# Editing a nanobody against an Hsp90 activator homologue

The target was the Activator of Hsp90 ATPase homologue 1/2-like C-terminal domain-containing protein from Acidimicrobiia.

Target sequence: MHDDQNGEVTESNGRRVLRFVRRFPAAPTEVWSAITEPERMARWAYPGTIELRVGGAVRFDYGEQGEGNGVVLACVEHSLLEYEWGEGSDQWHIRYELVDDGEGGTVLTFDHFLPDPSNAEFAAGWHWHLERLGEIVVGRETADVQSDDRFLALMEMYSSR

Starting nanobody, numbered sequentially along the chain: EVQLAESGGGLVEPGGSLRLSCAASGRDIRVYDMGWGRQAPGKQRELVATIDYRGTADYVDSVKGRFTISRDNAKNTVYLQMNSLKPEDTAVYYCNARELQYTRPRITSWGQGTQVTVSS

Computed backbone of the complex, before any changes:
């Protein structure tokens, strides 16, 4: 059975992309805050900072493993955030598009362009992270249940497609 | 963070065998692709065997047919069975873990290493 929360590989402007479409019962300003403020980002994704302007610096903190460094490619407050980080074959490129649903909520389109959009690991990883984003934007605690079991279940789902 | 502790190294004659073990702690290796690398004196470290989270193994040509990597997720341990050892296999062997979850594209964990010497 098709699940609207699942990622799908499709095309965007002639490029292959792993795309998730998610609806949140929170305004675009709330979702924007969750994907841009360092303290909030750290709760659902990875510690880091983003200078919110085209050409702004992106920095992810990997602790003893170093940093992920990158640049903002597009930024329209409360609407569009696109950036890349990393280098060479380990370069990452993602895009968030937020649209007001007219009912106090937001439709998020999340695109992953690099690395390889068809890789099940990235699909499972983003699915898992976006579930946590959904909790954050409605004011719920992300449980200490960052369960390896949930991630492995998602891996099984995406690998069997 | 996963911590990796290797054991089983030692001195062995050419043609002999050794079995290396890598005990992981801090995280469950079910969410990792695992591997063994080695570093000979004056050389860069190289991966020689990998085993993904599903148990699929891959090897560099120089060890194919002689080395076997395996994983025991219940014991949180990875093994490298090394048979038909040659002097050129002499190196420090390191356990390697690459987390499956996407958020750390540059994160690779390595153990402290265990010395393997073939007829020193």
């Amino acid at each position: 059975m098709h699940d609207d929360q699942n990622g799908e590989v499709t095309e965007s402007n002639g490029r292959r992309v792993l795309r998730f479409v998610r609806r949140f019962p929170a305004a675009p300003t709330e979702v924007w805050s969750a994907i841009t403020e360092p303290e909030r980002m750290a709760r659902w994704a990875y510690p880091g900072t983003i200078e919110l302007r085209v050409g702004g610096a992106v920095r992810f903190d990997y602790g003893e493993q170093g940093e992920g460094n990158g640049v903002v490619l597009a930024c329209v407050e409360h609407s569009l955030l696109e950036y890349e980080w990393g280098e060479g074959s380990d370069q990452w490129h993602i895009r968030y598009e937020l649209v007001d649903d007219g009912e106090g909520g937001t439709v998020l389109t999340f695109d992953h362009f690099l690395p390889d959009p068809s890789n099940a690991e990235f699909a499972a990883g983003w699915h898992w992270h976006l579930e946590r984003l959904g909790e954050i934007v409605v004011g719920r605690e992300t449980a200490d249940v960052q369960s390896d079991d949930r991630f492995l279940a998602l891996m099984e789902m995406y690998s069997s497609r | 963070e996963v911590q990796l502790a290797e054991s089983g190294g030692g001195l062995v004659e050419p043609g002999g065998s050794l079995r290396l073990s890598c005990a992981a702690s801090g995280r469950d290796i079910r969410v990792y692709d695992m591997g063994w690398g080695r570093q000979a004196p004056g050389k860069q470290r190289e991966l020689v065997a990998t085993i993904d989270y599903r148990g699929t193994a891959d090897y560099v040509d120089s060890v194919k047919g002689r080395f076997t990597i395996s994983r025991d997720n219940a014991k949180n341990t990875v093994y490298l069975q090394m048979n038909s050892l040659k002097p050129e296999d002499t190196a420090v062997y390191y356990c390697n873990a690459r987390e499956l979850q996407y958020t750390r594209p540059r994160i690779t964990s390595w153990g402290q290493g265990t010395q393997v010497t073939v007829s020193s």

All structures and binding effects here are computed predictions and may not hold in an experiment.

## The CDR3 loop and its neighbours

The first mutant changed binder Arg106 to Ser and Ile107 to Lys. Arg106 had no stable partner, while Ile107 lay against target Tyr62 and Gln65. The predicted effect was positive, and this became the parent sequence, the base for further edits. Lys107 kept the Gln65 contact, and the nanobody shifted, bringing its Arg98 into a salt bridge with target Glu121 and its Gln101 against target Trp92 and Glu121. That repositioning may explain the gain.

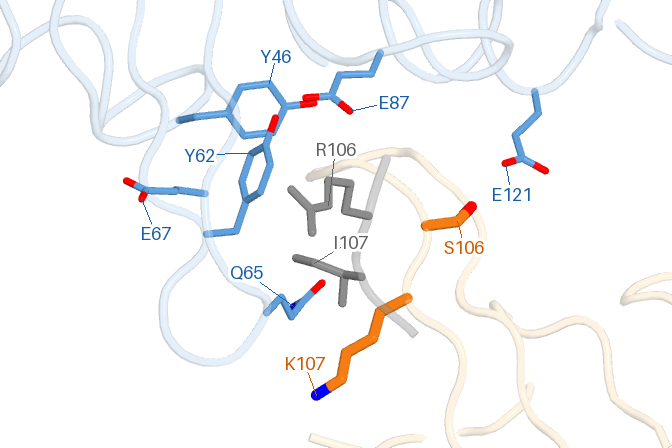
Arg106 to Ser and Ile107 to Lys, with old side chains gray, new ones orange, and target residues, including Tyr62 and Gln65, blue. Throughout, dashed lines are the polar contacts of just the one model drawn; the description keeps to bonds found in a majority of the models.

Next, binder Arg27 to Pro and Leu100 to Ala altered residues that, respectively, paired with target Asp148 and rested on target Glu121 and Phe151. This was predicted to be strongly deleterious. Pro27 made no lasting contact, Ala100 only grazed Phe151, and the shifted binder lost its Arg98 salt bridge. Alanine may have been too small to seat the loop.

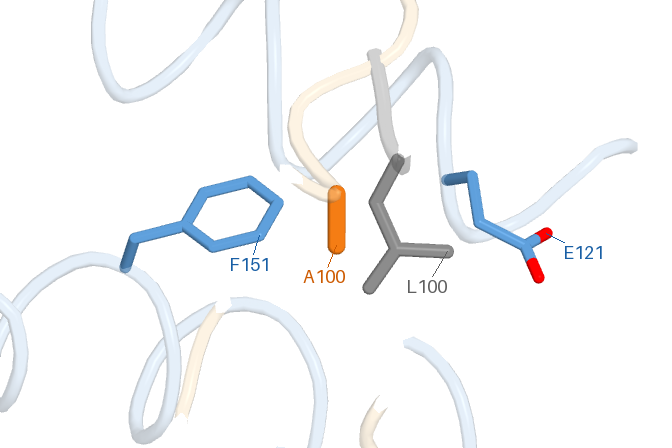
Leu100 to Ala, with target Glu121 and Phe151.

A broader mutant combined binder Arg27 to Tyr, Tyr53 to Gly, Tyr102 to Phe and Lys107 to Glu. Among their target contacts, Arg27 had paired with Asp148, Lys107 had touched Gln65, and the tyrosines had hydrogen-bonded to Ser159 and Asp148. The predicted effect was strongly negative. No reliable binding arrangement emerged, perhaps because several polar links were removed together.

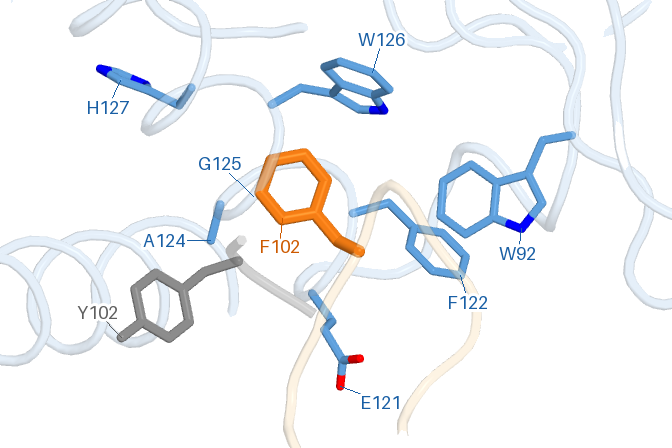
Tyr102 to Phe, overlaid on the parent pose, with target Trp92, Phe122 and Trp126.

Binder Arg27 to Glu and Leu100 to Arg revisited the contacts with target Asp148, Glu121 and Phe151. The pair was predicted to be highly deleterious. The nanobody could not be placed with confidence; repulsion from Asp148 and a charge beside the Phe151 ring were both plausible causes.

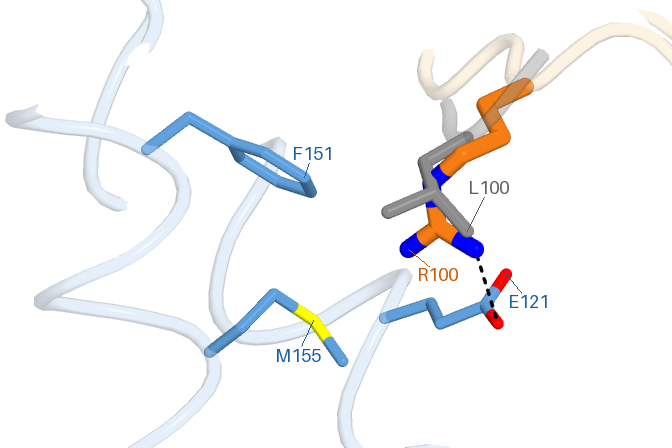
Leu100 to Arg, with target Glu121, Phe151 and Met155.

Another mutant carried binder Arg54 to Lys, Leu100 to Asp, Ser106 to Ala and Lys107 to Ile. Arg54 had paired with target Glu156, Leu100 had met target Glu121 and Phe151, and Lys107 had touched target Gln65, while Ser106 was free. Its predicted effect was sharply negative. The complex was uncertain, though aspartate would probably be unwelcome beside the acidic Glu121.

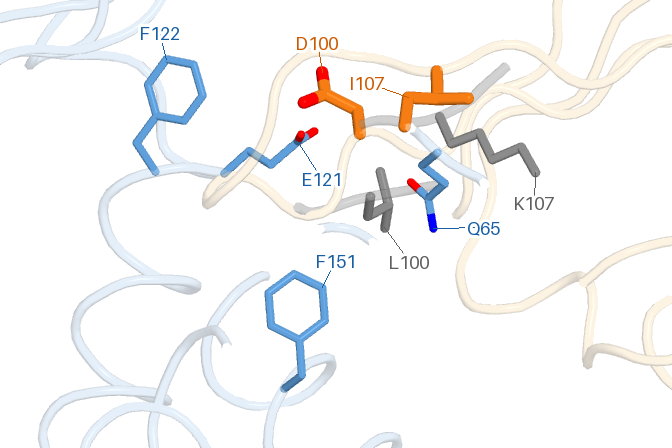
Lys107 to Ile and Leu100 to Asp, overlaid on the parent pose, with target Gln65, Glu121 and Phe151.

Binder Arg54 to Met, Leu100 to Phe, Gln101 to His and Tyr102 to Phe came together. The old residues spanned target Glu156, the patch of Trp92, Glu121 and Phe122, and the surface around Trp128 and Phe151. This set was predicted to be very deleterious. Without a dependable model of the complex, no contact could be blamed.

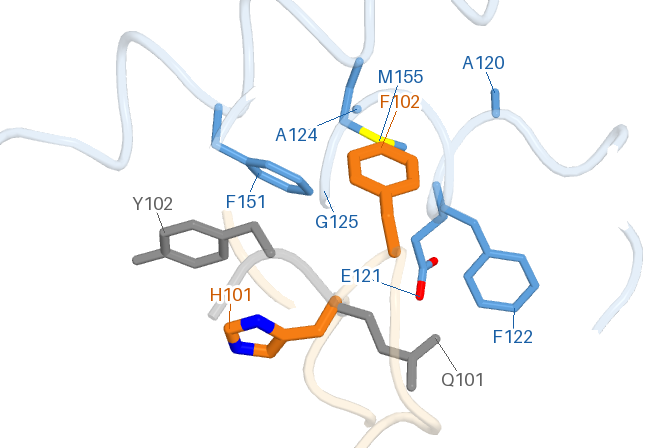
Tyr102 to Phe and Gln101 to His, overlaid on the parent pose, with target Glu121, Phe122 and Phe151.

## Along the target's helices

The edits Tyr53 to Trp and Gln101 to Phe followed. Binder Tyr53 had contacted target Leu152, Met155 and Ser159, and binder Gln101 had lain against target Trp92, Glu121 and Phe122. The mutant was predicted to be beneficial and became the parent sequence. Trp53 covered target Leu152, Met155 and Glu156, whereas Phe101 only brushed target Glu121 and Phe151. Extra nonpolar surface may have helped, but the contacts did not clearly explain the gain.

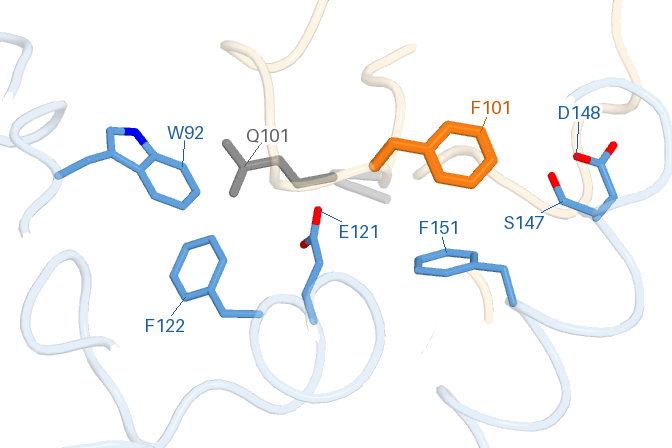
Gln101 to Phe, with target Trp92, Glu121, Phe122 and Phe151.

Binder Arg30 to Val was then paired with Phe101 to Val. Arg30 had formed a salt bridge with target Asp149 and leaned on target Leu152, while Phe101 had only its light contacts. The predicted effect was strongly negative. Val101 reached target Trp92 and Phe122, but Val30 kept only Leu152, which binder Val31 no longer touched. Losing the salt bridge may have loosened CDR1.

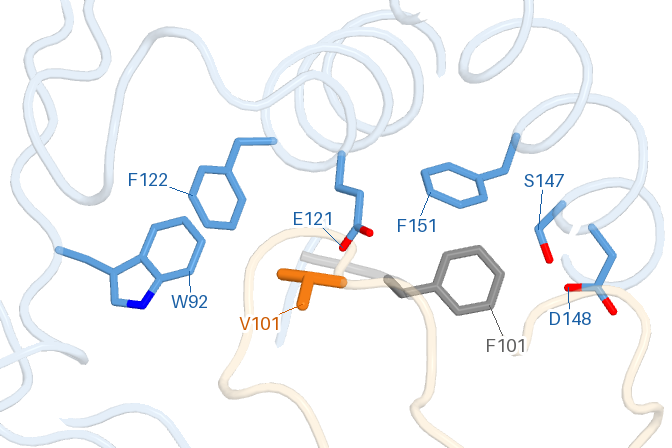
Phe101 to Val, with target Trp92, Glu121 and Phe122.

The next mutant changed binder Thr56 to Ile, Tyr102 to Arg, Thr103 to Gly and Thr108 to Asp. In this parent sequence, Tyr102 skimmed target Gly125 and His129, Thr103 skimmed target Ala45, Tyr46 and His129, and the other two had no regular partners. The predicted effect was positive, and all four edits were carried forward.

Arg102 lay along target Trp128 and Phe151, formed a salt bridge with target Asp148 and made a backbone hydrogen bond to target His129. Gly103 made backbone hydrogen bonds to target Tyr46 and His129, while Ile56 and Asp108 stayed unengaged. Arginine's long stem and charged tip probably suited aromatic rings next to an acid, and glycine may have let the loop approach closely, offsetting the loss of binder Arg54's salt bridge.

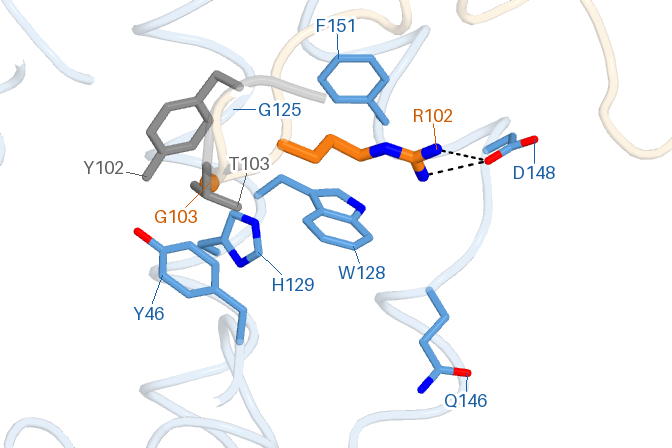
Tyr102 to Arg and Thr103 to Gly, with target Tyr46, Trp128, His129 and Asp148.

Binder Glu99 to Asp and Phe101 to Trp came next. Glu99 had grazed target Glu121, and Phe101 by now nestled among target Trp92, Glu121, Phe122, Gly125 and Trp126. The edits were predicted to be deleterious. Trp101 kept the same partners, Asp99 had none, and binder Lys107 lost its backbone hydrogen bond to target Gln65. The larger ring may have nudged the loop, though the contacts offered little evidence.

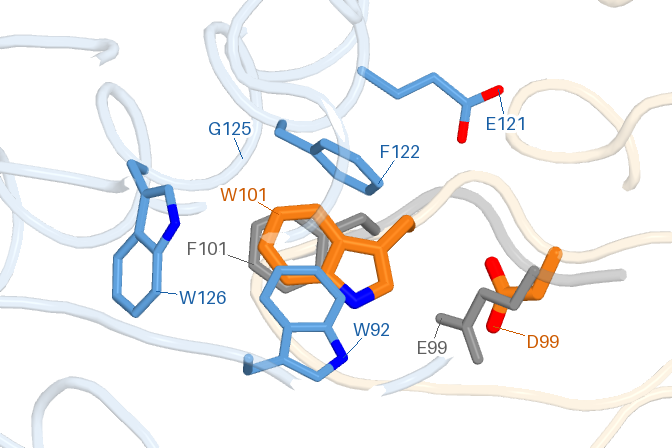
Phe101 to Trp and Glu99 to Asp, with target Trp92, Glu121 and Trp126.

## The flanks of CDR3

Binder Arg27 to Ser and Lys107 to Leu involved a now faint contact with target Asp148 and the backbone bond to target Gln65. They were predicted to be neutral, and the parent sequence stayed. Ser27 made no steady contact, while Leu107 preserved the bond, presumably because it did not require the lysine side chain.

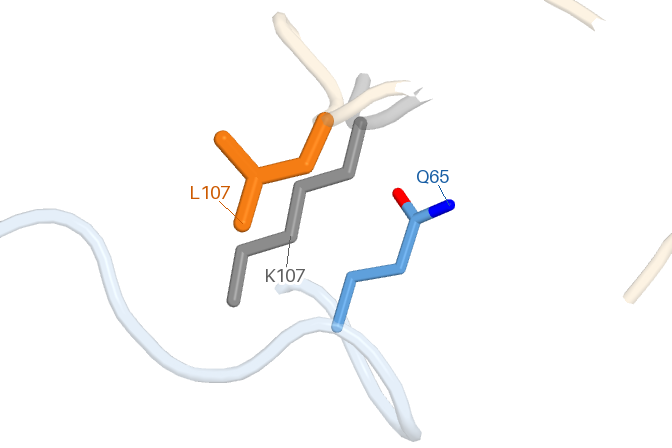
Lys107 to Leu, with target Gln65.

Binder Arg98 to Leu and Arg104 to Glu replaced the salt-bridge partner of target Glu121 and a residue resting on target Tyr46. Here the predicted effect was large and negative. Glu104 still met Tyr46, but Leu98 engaged nothing. The missing bridge was a likely cause, although a less positive loop may also have suited this acidic surface poorly.

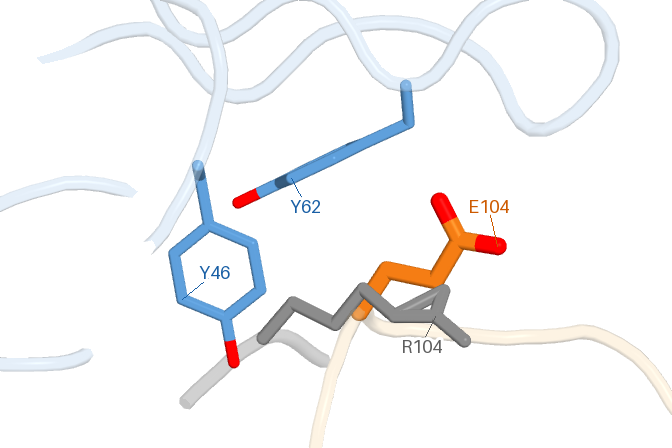
Arg104 to Glu, with target Tyr46 and Tyr62.

Binder Leu100 to Thr was tried with Ser106 to Phe. Leu100 had sat against target Glu121, Phe151 and Met155, and Ser106 had just reached target Gln65. The mutant was predicted to be strongly deleterious. Phe106 brushed target Asp90, and Thr100 kept Phe151 and Met155 but lost Glu121. That glutamate also lost its bonds to binder Arg98 and Phe101, suggesting that leucine had supported the surrounding network.

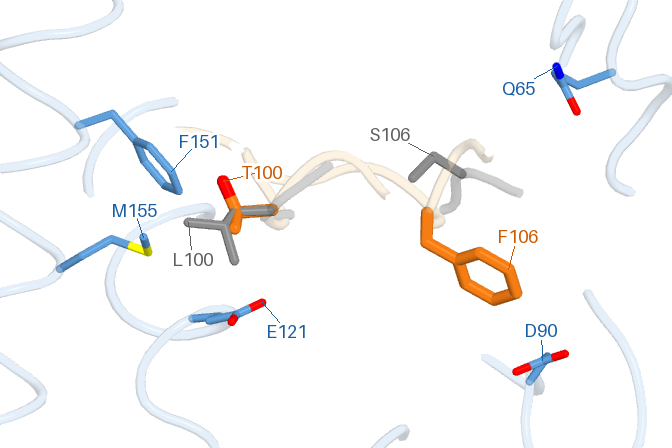
Leu100 to Thr and Ser106 to Phe, with target Gln65, Asp90, Glu121 and Phe151.

## The CDR3 tip and CDR1

One mutant combined binder Asp28 to Glu, Phe101 to Asp, Gly103 to Arg and Arg104 to Ile. Asp28 had sat near the like-charged target Asp148, Phe101 in the target's aromatic pocket, Gly103 at target Tyr46 and His129, and Arg104 on Tyr46. The predicted effect was negative. Glu28 remained near Asp148 and Ile104 added target Trp85, but Asp101 made only glancing contacts and Arg103 lacked glycine's backbone bonds. Those two losses probably dominated.

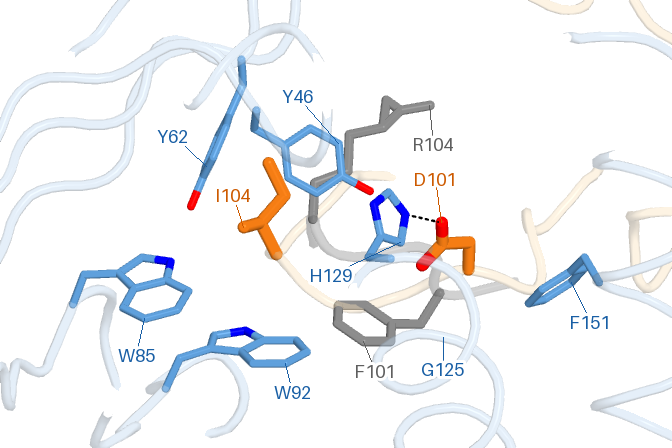
Phe101 to Asp and Arg104 to Ile, with target Tyr46, Trp85, Trp92 and Phe151.

Binder Asp28 to Thr, Phe101 to Pro, Gly103 to Ser and Asp108 to Pro altered three of the same contacts, plus the unengaged Asp108. This was predicted to be deleterious. Ser103 touched target Trp126 and hydrogen-bonded to target His129, but Pro101 met only target Glu121 and Phe122. Proline, which has neither an aromatic ring nor a backbone NH, likely fitted the pocket less well.

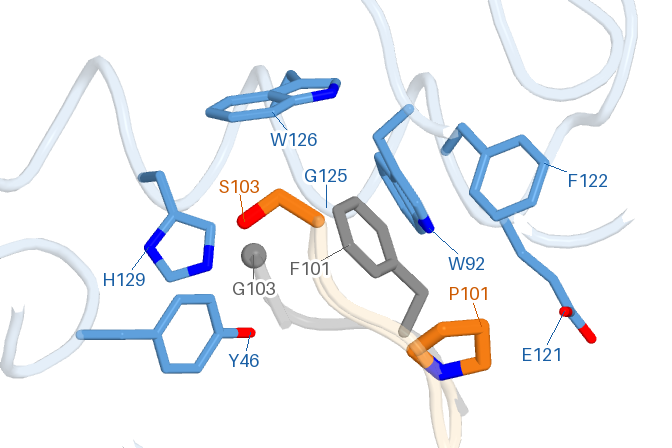
Phe101 to Pro and Gly103 to Ser, with target Glu121, Phe122, Trp126 and His129.

Binder Phe101 to Pro returned alongside Arg102 to Leu, Ser106 to Phe and Lys107 to Leu. Phe101 had filled the pocket, Arg102 had bonded to target His129 and Asp148, and the other two had met target Gln65. The predicted effect was severely negative. Leu102 still touched target Trp128 and Phe151 but made neither bond, Pro101 again covered less of the pocket, and binder Arg98 lost its salt bridge. These polar losses may explain the steeper decline.

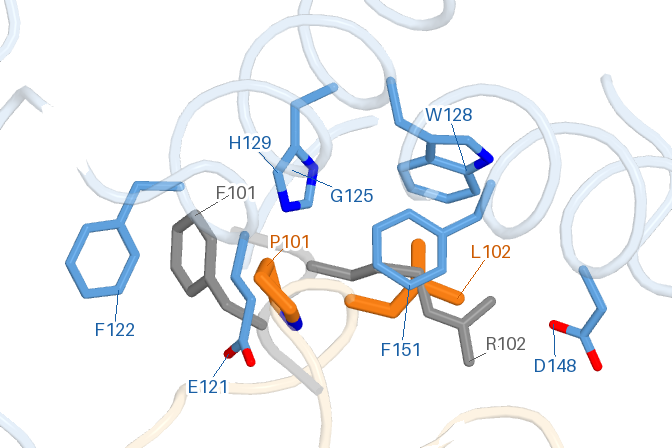
Phe101 to Pro and Arg102 to Leu, with target Glu121, Trp128, Asp148 and Phe151.

Binder Asp28 to Gly, Arg30 to Tyr, Arg98 to Trp and Leu100 to Asn were also combined. Asp28 had neighboured target Asp148, the arginines had paired with target Asp149 and Glu121, and Leu100 had rested on target Glu121, Phe151 and Met155. The combination was predicted to be highly deleterious. No convincing complex formed in the model, plausibly because two salt bridges and a nonpolar anchor went at once.

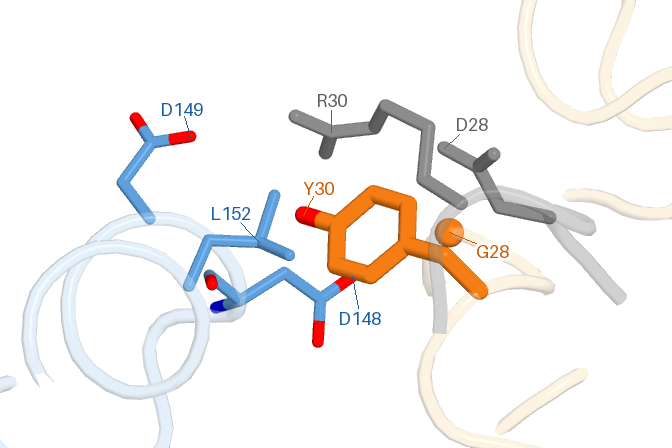
Arg30 to Tyr and Asp28 to Gly, with target Asp148, Asp149 and Leu152.

## The whole interface

The best design carried Tyr53 to Trp, Thr56 to Ile, Gln101 to Phe, Tyr102 to Arg, Thr103 to Gly, Arg106 to Ser, Ile107 to Lys and Thr108 to Asp. Against the start, the predicted effect was strongly positive, and the interface was modelled with confidence.

Final sequence: EVQLAESGGGLVEPGGSLRLSCAASGRDIRVYDMGWGRQAPGKQRELVATIDWRGIADYVDSVKGRFTISRDNAKNTVYLQMNSLKPEDTAVYYCNARELFRGRPSKDSWGQGTQVTVSS

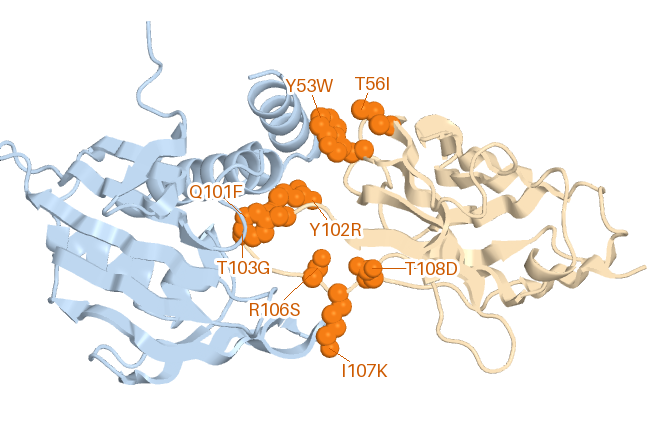
The final complex, with the target pale blue, the binder pale orange and side chains that differ from the start as orange spheres.

The predictions favored a binder whose CDR3 covered the target's aromatic residues: leucine at 100 against Phe151 and Met155, phenylalanine at 101 among Trp92, Phe122 and Trp126, and glycine at 103 for backbone bonds to Tyr46 and His129. Around this core they favored binder arginines at 30, 98 and 102, facing target Asp149, Glu121 and Asp148, and a broad ring at 53 over target Met155. Because edits always came in groups, each preference is an inference.

Binder positions 27 and 107 tolerated serine and leucine once that core was in place. The predictions disfavored removing the three paired arginines, exchanging Phe101 for a smaller, larger or acidic residue, and above all replacing Leu100, where every mutant was predicted to be strongly deleterious.